Side-chain swaps in a minibinder against a bacterial response regulatory domain

The target was a bacterial response regulatory domain-containing protein.

Target sequence: MKEIHILLIEDNEGDVILTLEALKEGKVKNRVTVINNGWDAWLFLKKEGRYFSVETPDLILLDINLPKLNGKEVLNKIKHDDLLKKIPVVILTTSSAENDVLDAYNLHANCYITKPVSYRDFADVVHKVGGFWNSTVTLPKNQV

Starting binder sequence: EDHNPENYPFNFKLTALSDDTYQAIINIDDPDEGIERDITITITVLPDGDYDIDIDTEGDPIPEEDLQIIIAIGIAILFISIAFYRRR

Predicted complex (target, then binder):
Amino acid sequence: MKEIHILLIEDNEGDVILTLEALKEGKVKNRVTVINNGWDAWLFLKKEGRYFSVETPDLILLDINLPKLNGKEVLNKIKHDDLLKKIPVVILTTSSAENDVLDAYNLHANCYITKPVSYRDFADVVHKVGGFWNSTVTLPKNQV
Amino acid sequence: EDHNPENYPFNFKLTALSDDTYQAIINIDDPDEGIERDITITITVLPDGDYDIDIDTEGDPIPEEDLQIIIAIGIAILFISIAFYRRR
């Protein structure tokens, strides 16, 4: 069974622990790289500096509220890169109002997960980009 | 090696069917290859804190390795979503 590589970009230690425990419970073979700020996350994705030999992740989990280079800036950089834009991005957000701001900038993620402020509506977290899934979403594969 | 079978377009929707039952629907729609397939992942939280995972899929055949990767990503997203949804 092939292991999936997940890049978690999150500075809140509680949210990191919750996410890692959830992934462990899912019994899907995975490896998680945790980066706690937008600047290092961007260097990682570009394989620059100390990240020259890292593996490209299969899935990016991005907290929009990051120190230094914020998550909106990271998302914008990813979506304007011909190679990186193909990686599925799930946004971890605290409110649906942040989704409205991202839509206004024409920045779209594959999915949004709303961190709990109240337990209301699970289904509101899905945002799909029409046509986006038809041509640009790429899952990295073992290149032997 | 120029073939990239994981590069299928897909749509993703999450639904809570009840307080303890959650579902992800993945629709693969590749008009260039003429492929259309649905994957339904249902997770039920059991009283003892364990999970029941049910996977139902129908549609055009795709390579098994690609299907497994798409399912793995779907399961990962669904578990993360449940964890955040149920936390106060």
């Amino acid at each position: 069974m092939k292991e999936i590589h997940i890049l978690l970009i999150e500075d809140n230690e509680g949210d990191v622990i919750l996410t890692l425990e959830a992934l462990k419970e899912g019994k899907v073979k995975n490896r998680v790289t945790v980066i706690n700020n937008g600047w290092d996350a961007w260097l990682f994705l570009k394989k620059e500096g100390r990240y020259f030999s890292v593996e490209t992740p299969d899935l990016i989990l991005l907290d929009i509220n990051l120190p230094k280079l914020n998550g909106k800036e990271v998302l914008n950089k990813i979506k304007h890169d011909d190679l990186l834009k193909k990686i599925p991005v799930v946004i971890l957000t605290t409110s649906s109002a942040e989704n409205d701001v991202l839509d206004a900038y024409n920045l779209h993620a594959n999915c949004y997960i709303t961190k709990p402020v109240s337990y209301r509506d699970f289904a509101d977290v899905v945002h799909k980009v029409g046509g986006f899934w038809n041509s640009t979403v790429t899952l990295p594969k073992n290149q032997v | 090696e120029d073939h990239n079978p994981e590069n299928y377009p897909f749509n993703f929707k999450l639904t809570a069917l009840s307080d303890d039952t959650y579902q992800a629907i993945i629709n693969i729609d590749d008009p260039d290859e003429g492929i259309e397939r649905d994957i339904t992942i249902t997770i039920t939280v059991l009283p003892d804190g364990d999970y029941d995972i049910d996977i139902d899929t129908e549609g055009d055949p795709i390579p098994e390795e690609d299907l497994q990767i798409i399912i793995a990503i779907g399961i990962a997203i669904l578990f993360i979503s449940i964890a955040f949804y149920r936390r106060r």

All structures and binding outcomes described here were computed, and none was measured.

1. The first candidate carried the binder swaps Thr15Phe and Ile80Ser and scored far below the starting design, which remained the reference, the best design so far. Ile80, on the binder's helix, had nestled among the target's Thr19, Leu23, Leu61 and Ile113, whereas Thr15, on the binder's first strand, had only grazed target Phe122. The candidate could not be placed reliably. A small polar serine probably left a largely nonpolar pocket unfilled, although the two swaps were not separated.

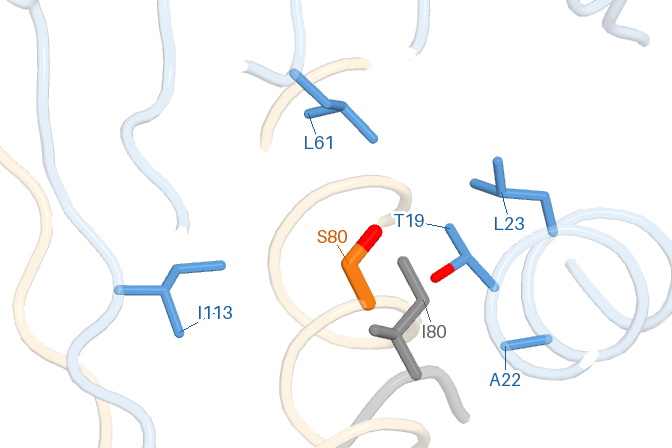
Ile80Ser beside target Thr19, Leu23, Leu61 and Ile113, with the old side chain gray, the new one orange and target residues blue. In every panel, a dashed line is a polar contact in that particular model; only those that persist from model to model count as bonds in the text.

2. With Tyr22Met and Ile69Arg, predicted affinity increased, and this candidate became the reference. On the helix, Ile69 had brushed target Lys2, while arginine formed a salt bridge with target Asp58. Position 22, on the second strand, lost contact with target Phe122, as did binder Leu14 and Ala16 in the shifted pose. The new charge pair was the likelier source of the gain.

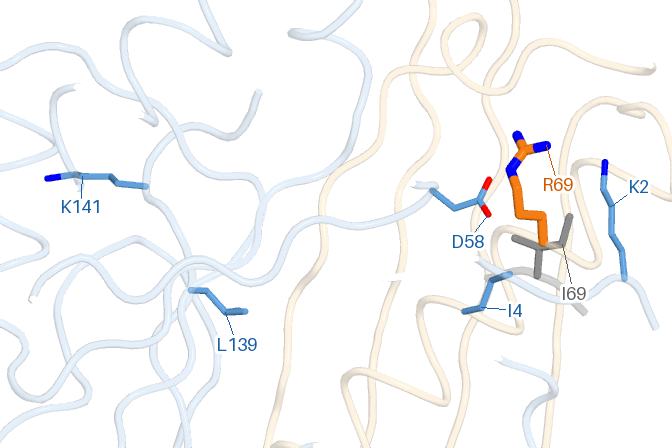
Ile69Arg with target Lys2, Ile4 and Asp58.

3. Ser81Tyr and Tyr85Arg, both on the helix, made predicted binding stronger and were carried forward. Tyr81 rested against target Ile113, which serine had scarcely reached, while Arg85 gave up contacts with target Tyr119 and Phe122. The binder shifted, bringing its Phe12 against target Asn110 and its Leu14 against target Ile113, but breaking the salt bridge from its Arg87 to target Asp15. Better coverage of the hydrophobic Ile113 may have outweighed the losses.

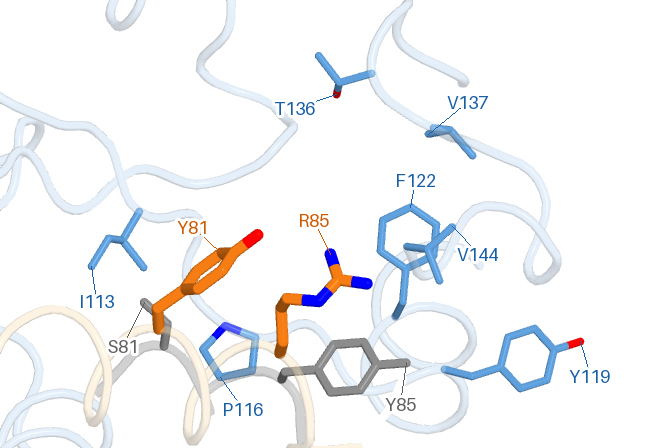
Ser81Tyr and Tyr85Arg with target Ile113, Pro116, Tyr119 and Phe122.

4. The candidate with Glu6His and Ala76Ile scored below the reference. Loop position 6 made no lasting target contact in either form. On the helix, isoleucine replaced alanine's glancing contacts with packing against target Ile4, Ile6 and Val28, but the binder moved and its Ile80 lost target Thr19. A side chain branched close to the backbone may have fitted this site awkwardly.

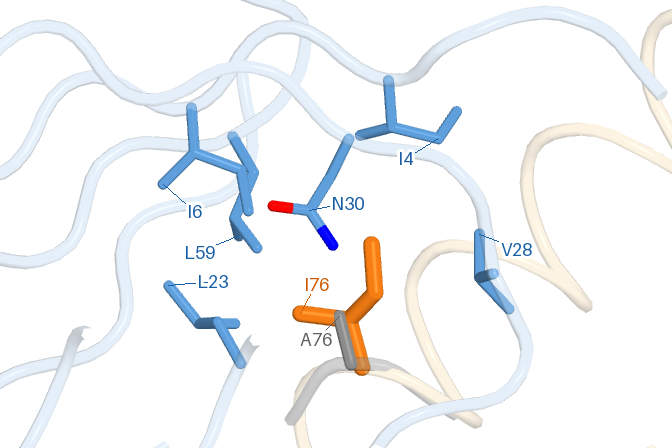
Ala76Ile among target Ile4, Ile6, Leu23 and Val28.

5. Ile73Lys and Arg85Lys made predicted binding much weaker. The helix residue Ile73 had lain against target Asp58 and Leu59, whereas Arg85 had held no stable contact. No dependable pose emerged. Despite the nearby aspartate, the likely problem was the cost of burying a charge beside the target's leucine.

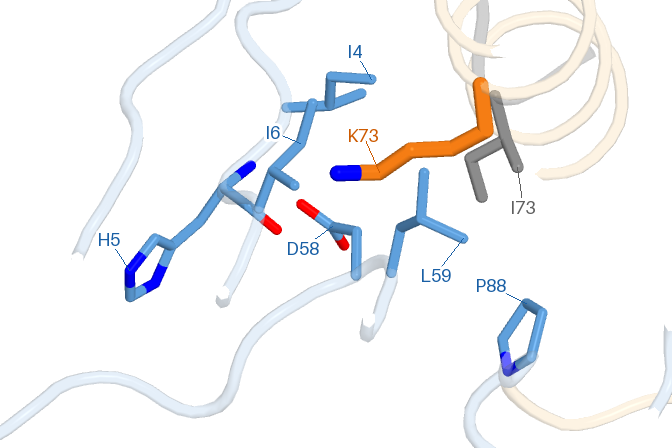
Ile73Lys, laid onto the reference pose, near target Ile4, Asp58 and Leu59.

6. After Ala72Leu and Arg85Gln, predicted affinity decreased sharply. On the helix, Leu72 kept alanine's contacts with target Ile4 and Val28 and added target Met1, while binder position 85 still had no steady partner. The pose shifted, suggesting that the larger residue displaced a closely seated helix, though a contribution from Gln85 could not be excluded.

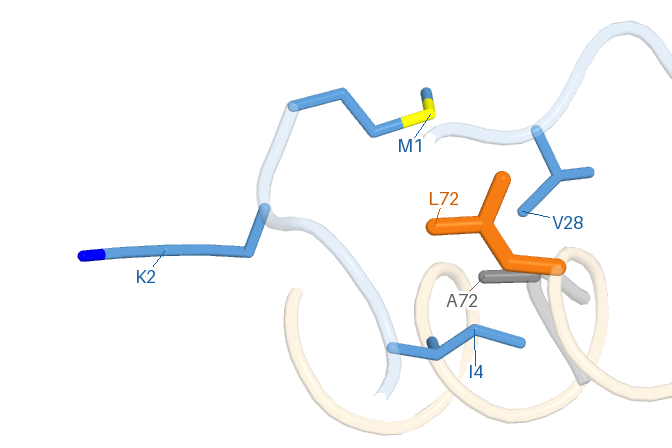
Ala72Leu with target Met1, Ile4 and Val28.

7. Glu6Ala with Tyr81Leu scored far below the reference. Leu81 still met target Ile113, and Ala6 just reached target Lys86. However, the binder shifted and its first strand lost contacts: Phe10 its backbone hydrogen bond to target Asn110, Phe12 its packing against that residue, and Leu14 its contact with target Ile113. The tyrosine ring may have helped maintain a pose that engaged helix and strand together.

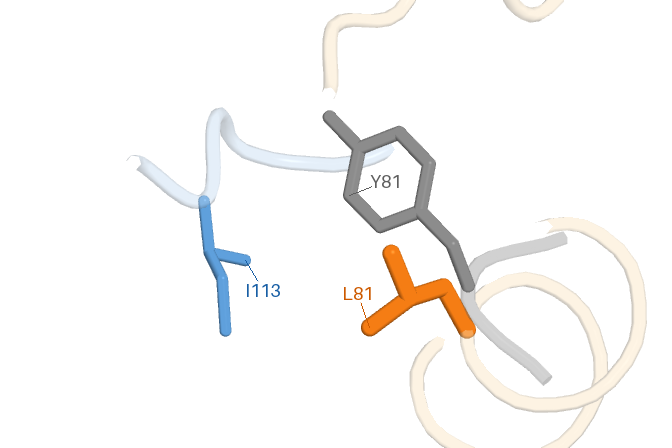
Tyr81Leu beside target Ile113, with the old binder laid onto the new pose.

8. For Tyr8Phe and Ala83Lys, predicted binding was weaker. The binder's loop residue Tyr8 had leaned on target Lys85 and Lys86 and hydrogen-bonded to the backbone of the former. Phenylalanine, lacking the hydroxyl, kept none of this. On the helix, Lys83 formed salt bridges with target Glu21 and Glu25 and reached target Leu18, which binder Arg87 lost. The new charge pairs apparently did not repay these losses.

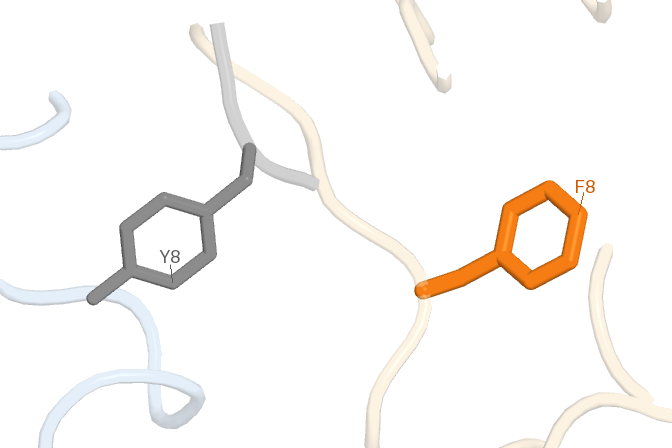
Tyr8Phe, with the old binder laid onto the new pose and no target residue near enough to draw.

9. Glu6Asn, Tyr51Gln and Tyr81Met together decreased predicted affinity. On the fourth strand, Gln51 gained a hydrogen bond to target Lys27, which tyrosine had only skimmed, and Asn6 found no stable partner. Met81 hardly reached target Ile113, and binder Phe12 no longer packed against target Asn110 as the pose moved. Removing the ring at position 81 was again a plausible cause.

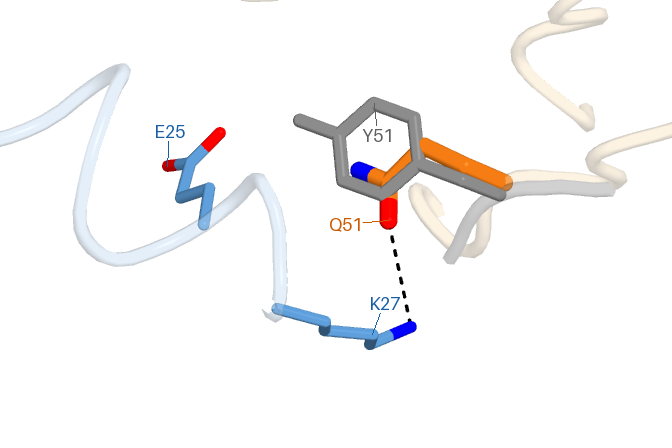
Tyr51Gln near target Glu25 and Lys27, with the old binder laid onto the new pose.

10. With the helix swaps Glu65Asp and Ile77Tyr, the candidate scored far below the reference. Glu65 had formed a salt bridge with target Lys2, and Ile77 had sat against target Leu59 and Val90. The new complex could not be modelled with confidence. Tyrosine may have crowded that hydrophobic patch, and the shorter aspartate may have fallen short of the lysine.

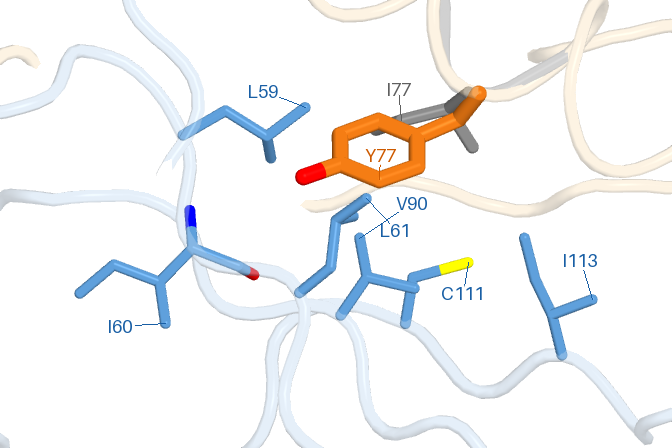
Ile77Tyr, laid onto the reference pose, among target Leu59, Leu61 and Val90.

11. With Phe79Leu and Ile80Ala, predicted binding was much weaker. On the helix, Phe79 had covered target Glu25, Gly26 and Lys27, and Ile80 had filled the pocket around target Leu23 and Leu61. Both swaps removed nonpolar surface, and no reliable pose remained. As in candidate 1, a small residue at position 80 seemed insufficient.

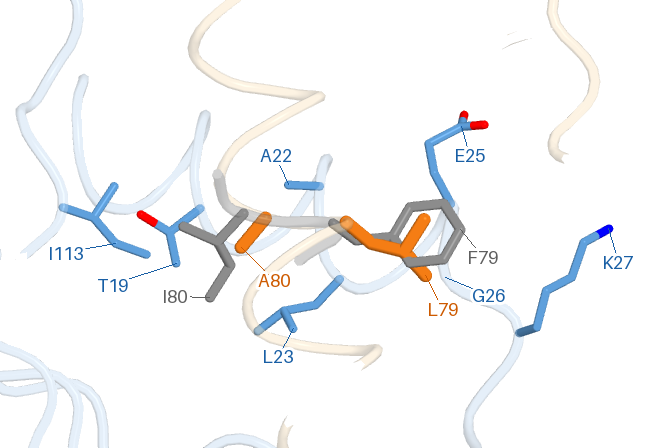
Phe79Leu and Ile80Ala, laid onto the reference pose, with target Thr19, Leu23, Glu25, Gly26 and Ile113.

12. A candidate combining Ile77Gly, Phe79His and Ile80Tyr scored below the reference. It adopted a different pose, with Gly77 barely meeting target Leu59 and His79 hydrogen-bonding to the backbone of target Ala22. Tyr80 lay against target Thr19, Leu61, Val90 and Leu92. Its ring may have partly filled the space vacated by binder Ile77, which would explain a milder decline than with small residues at position 80.

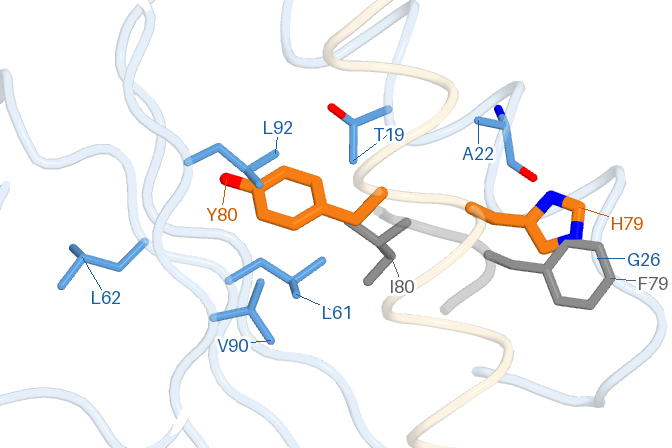
Ile80Tyr and Phe79His near target Thr19, Ala22, Leu61 and Val90, with the old binder laid onto the new pose.

13. Phe12Ala, Met22Tyr and Ala76Leu increased predicted affinity, and all three entered the reference. Where alanine had made only light contact, Leu76 fitted against target Ile4, Leu23, Val28 and Asn30. Ala12 lost the ring's packing against target Asn110 but kept the backbone hydrogen bond to it and the contact with target Cys111. The restored Tyr22 made no lasting contact. Leucine probably supplied the gain, branching farther from the backbone than the isoleucine of candidate 4.

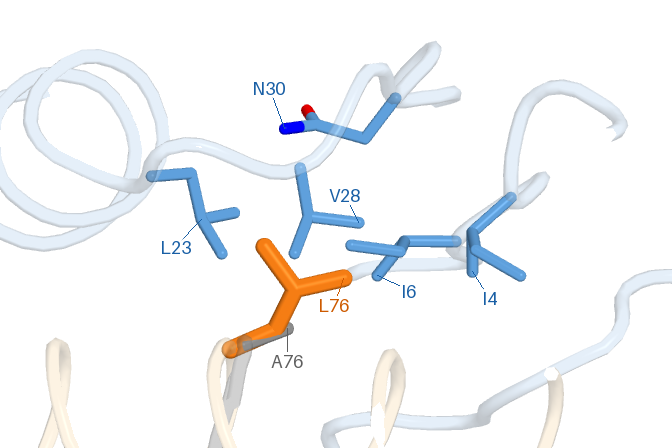
Ala76Leu among target Ile4, Leu23, Val28 and Asn30.

14. Following Ala72Ile and Ile80Gly, predicted affinity decreased steeply. Ala72 had sat against target Ile4 and Val28, and Ile80 in its hydrophobic pocket, but this candidate had no trustworthy placement. Glycine removed the pocket-filling side chain and may have destabilized the helix, while isoleucine probably crowded position 72.

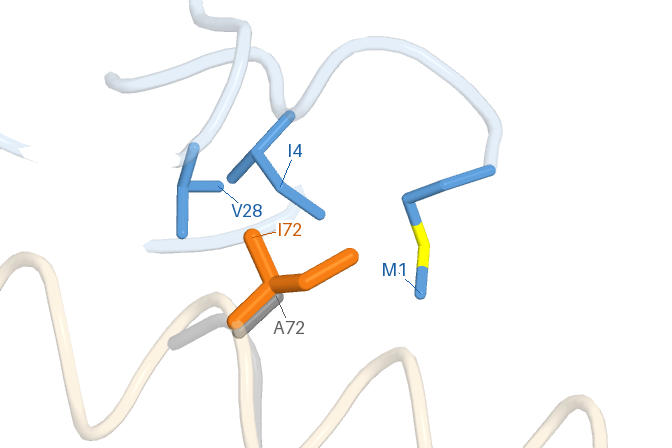
Ala72Ile, laid onto the reference pose, beside target Met1, Ile4 and Val28.

15. Tyr51Phe and Phe84Tyr left predicted binding essentially unchanged and were not kept. Position 51 exchanged a hydrogen bond to target Glu25 for packing against it. On the helix, Tyr84 retained contacts with target Leu18, Ile113, Lys115 and Pro116 and added a hydrogen bond to target Thr19. Either the effects cancelled or neither hydroxyl mattered much.

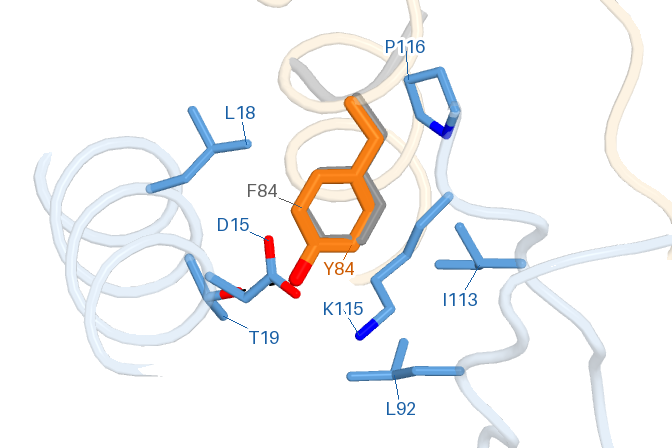
Phe84Tyr with target Leu18, Thr19, Ile113, Lys115 and Pro116.

16. Pro5Asn paired with Asn11Pro scored below the reference. Loop position 5 held no lasting contact with the target before or after, and strand position 11 only grazed target Asn110 in both forms. The pose shifted and binder Phe84 gained target Thr19, but the contacts did not explain the decline. Proline may have distorted the first strand.

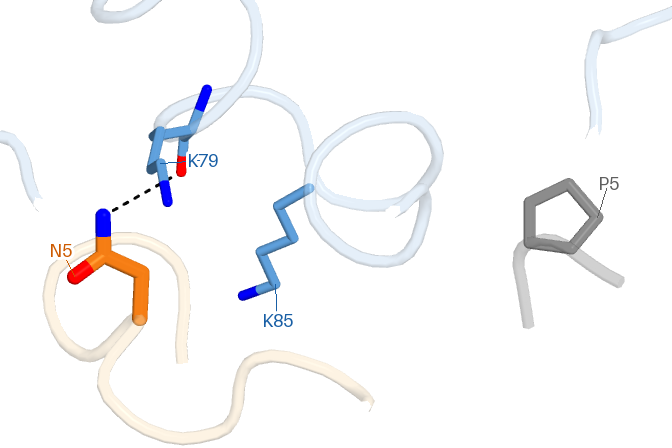
Pro5Asn with target Lys79 and Lys85, the old binder laid onto the new pose.

17. Asn11Thr, Ala72Val and Leu76Val gave weaker predicted binding. Thr11 stayed peripheral, and Val72 kept alanine's partners. Val76, however, retained only target Val28, losing Ile4, Leu23 and Asn30, and binder Ile73 also lost target Ile4. Valine was probably too short to fill the space leucine had occupied.

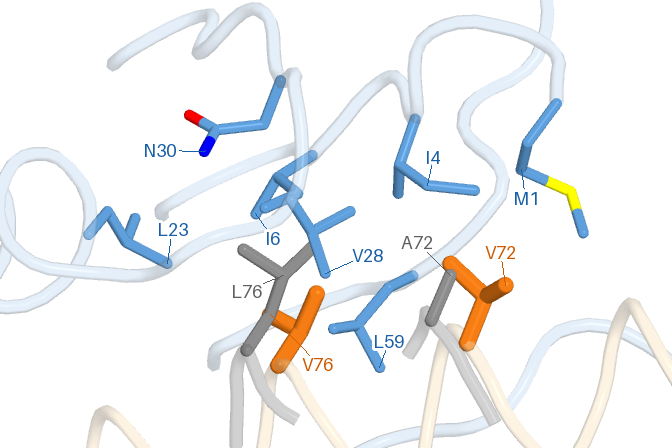
Leu76Val and Ala72Val among target Ile4, Leu23, Val28 and Asn30.

18. The candidate bearing Leu14Trp and Tyr51Asn scored far below the reference. Trp14 kept target Cys111 but lost target Ile113, and Asn51 lacked tyrosine's hydrogen bond to target Glu25. As the binder shifted, its Phe10 and Ala12 lost their backbone hydrogen bonds to target Asn110. The bulky indole may have pried the first strand away.

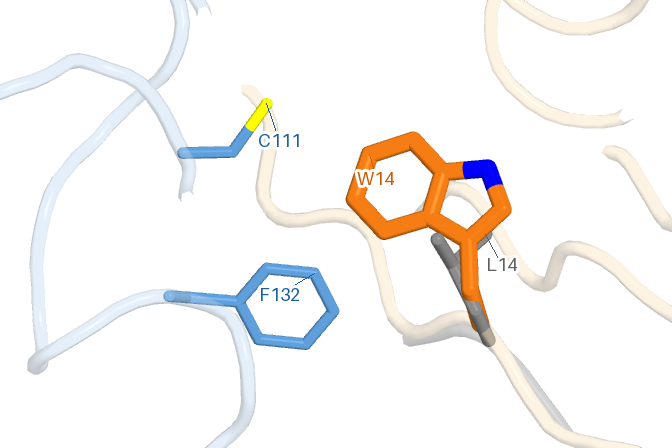
Leu14Trp near target Cys111 and Phe132, with the old binder laid onto the new pose.

19. With Glu6Asp, Ile73Glu and Leu76Phe, predicted affinity decreased greatly. Glu6 had only brushed target Lys86, but Ile73 had rested on target Ile4 and Leu59, next to the site filled by binder Leu76. No pose could be assigned with confidence. A negative charge on this nonpolar patch near target Asp58, an oversized ring at position 76, or both could have been responsible.

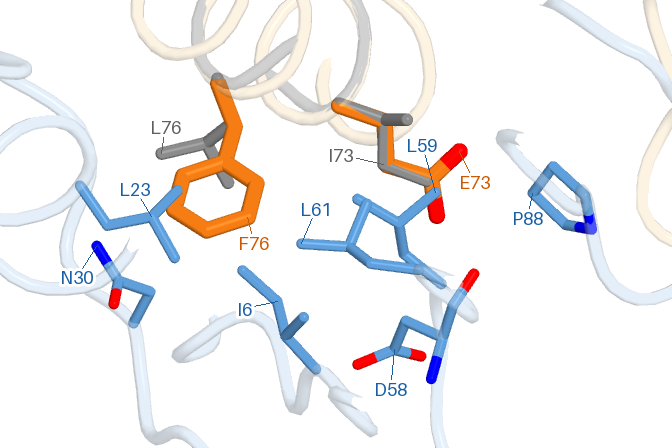
Leu76Phe and Ile73Glu, laid onto the reference pose, with target Leu23, Asn30, Asp58 and Leu59.

Candidate 13 was the best overall and scored far above the start, from which it differed by Phe12Ala, Ile69Arg, Ala76Leu, Ser81Tyr and Tyr85Arg.

Final binder sequence: EDHNPENYPFNAKLTALSDDTYQAIINIDDPDEGIERDITITITVLPDGDYDIDIDTEGDPIPEEDLQRIIAIGILILFIYIAFRRRR

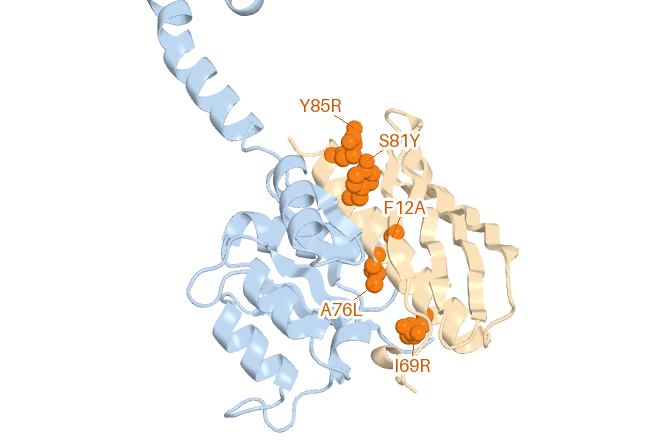
The final complex, with the target pale blue, the binder pale orange and side chains that differ from the start as orange spheres.

The predictions favored a binder helix with a closely fitted hydrophobic face, although every candidate combined swaps, so individual preferences remained inferences. That face carried a small Ala72 against target Ile4 and Val28, nonpolar Ile73 and Ile77 against target Leu59, Leu76 reaching target Leu23, and Ile80 in the pocket around target Leu61. Aromatic residues flanked it: Phe79 over target Glu25 and Gly26, Tyr81 on target Ile113, and phenylalanine or tyrosine at 84 beside target Leu18 and Pro116. Binder Arg69 accompanied a gain, but its salt bridge was not among the final design's main contacts.

Beyond the helix, the predictions favored a first strand with backbone hydrogen bonds to target Asn110, a moderately sized leucine at binder position 14, tyrosine at 8, and a ring at 51 beside target Glu25. They disfavored small residues at binder position 80, charge at 73, added bulk at 14, 72 or 77, isoleucine, valine or phenylalanine at 76, and proline at 11. New contacts often failed to help when they came at the expense of this shared fit of helix and strand.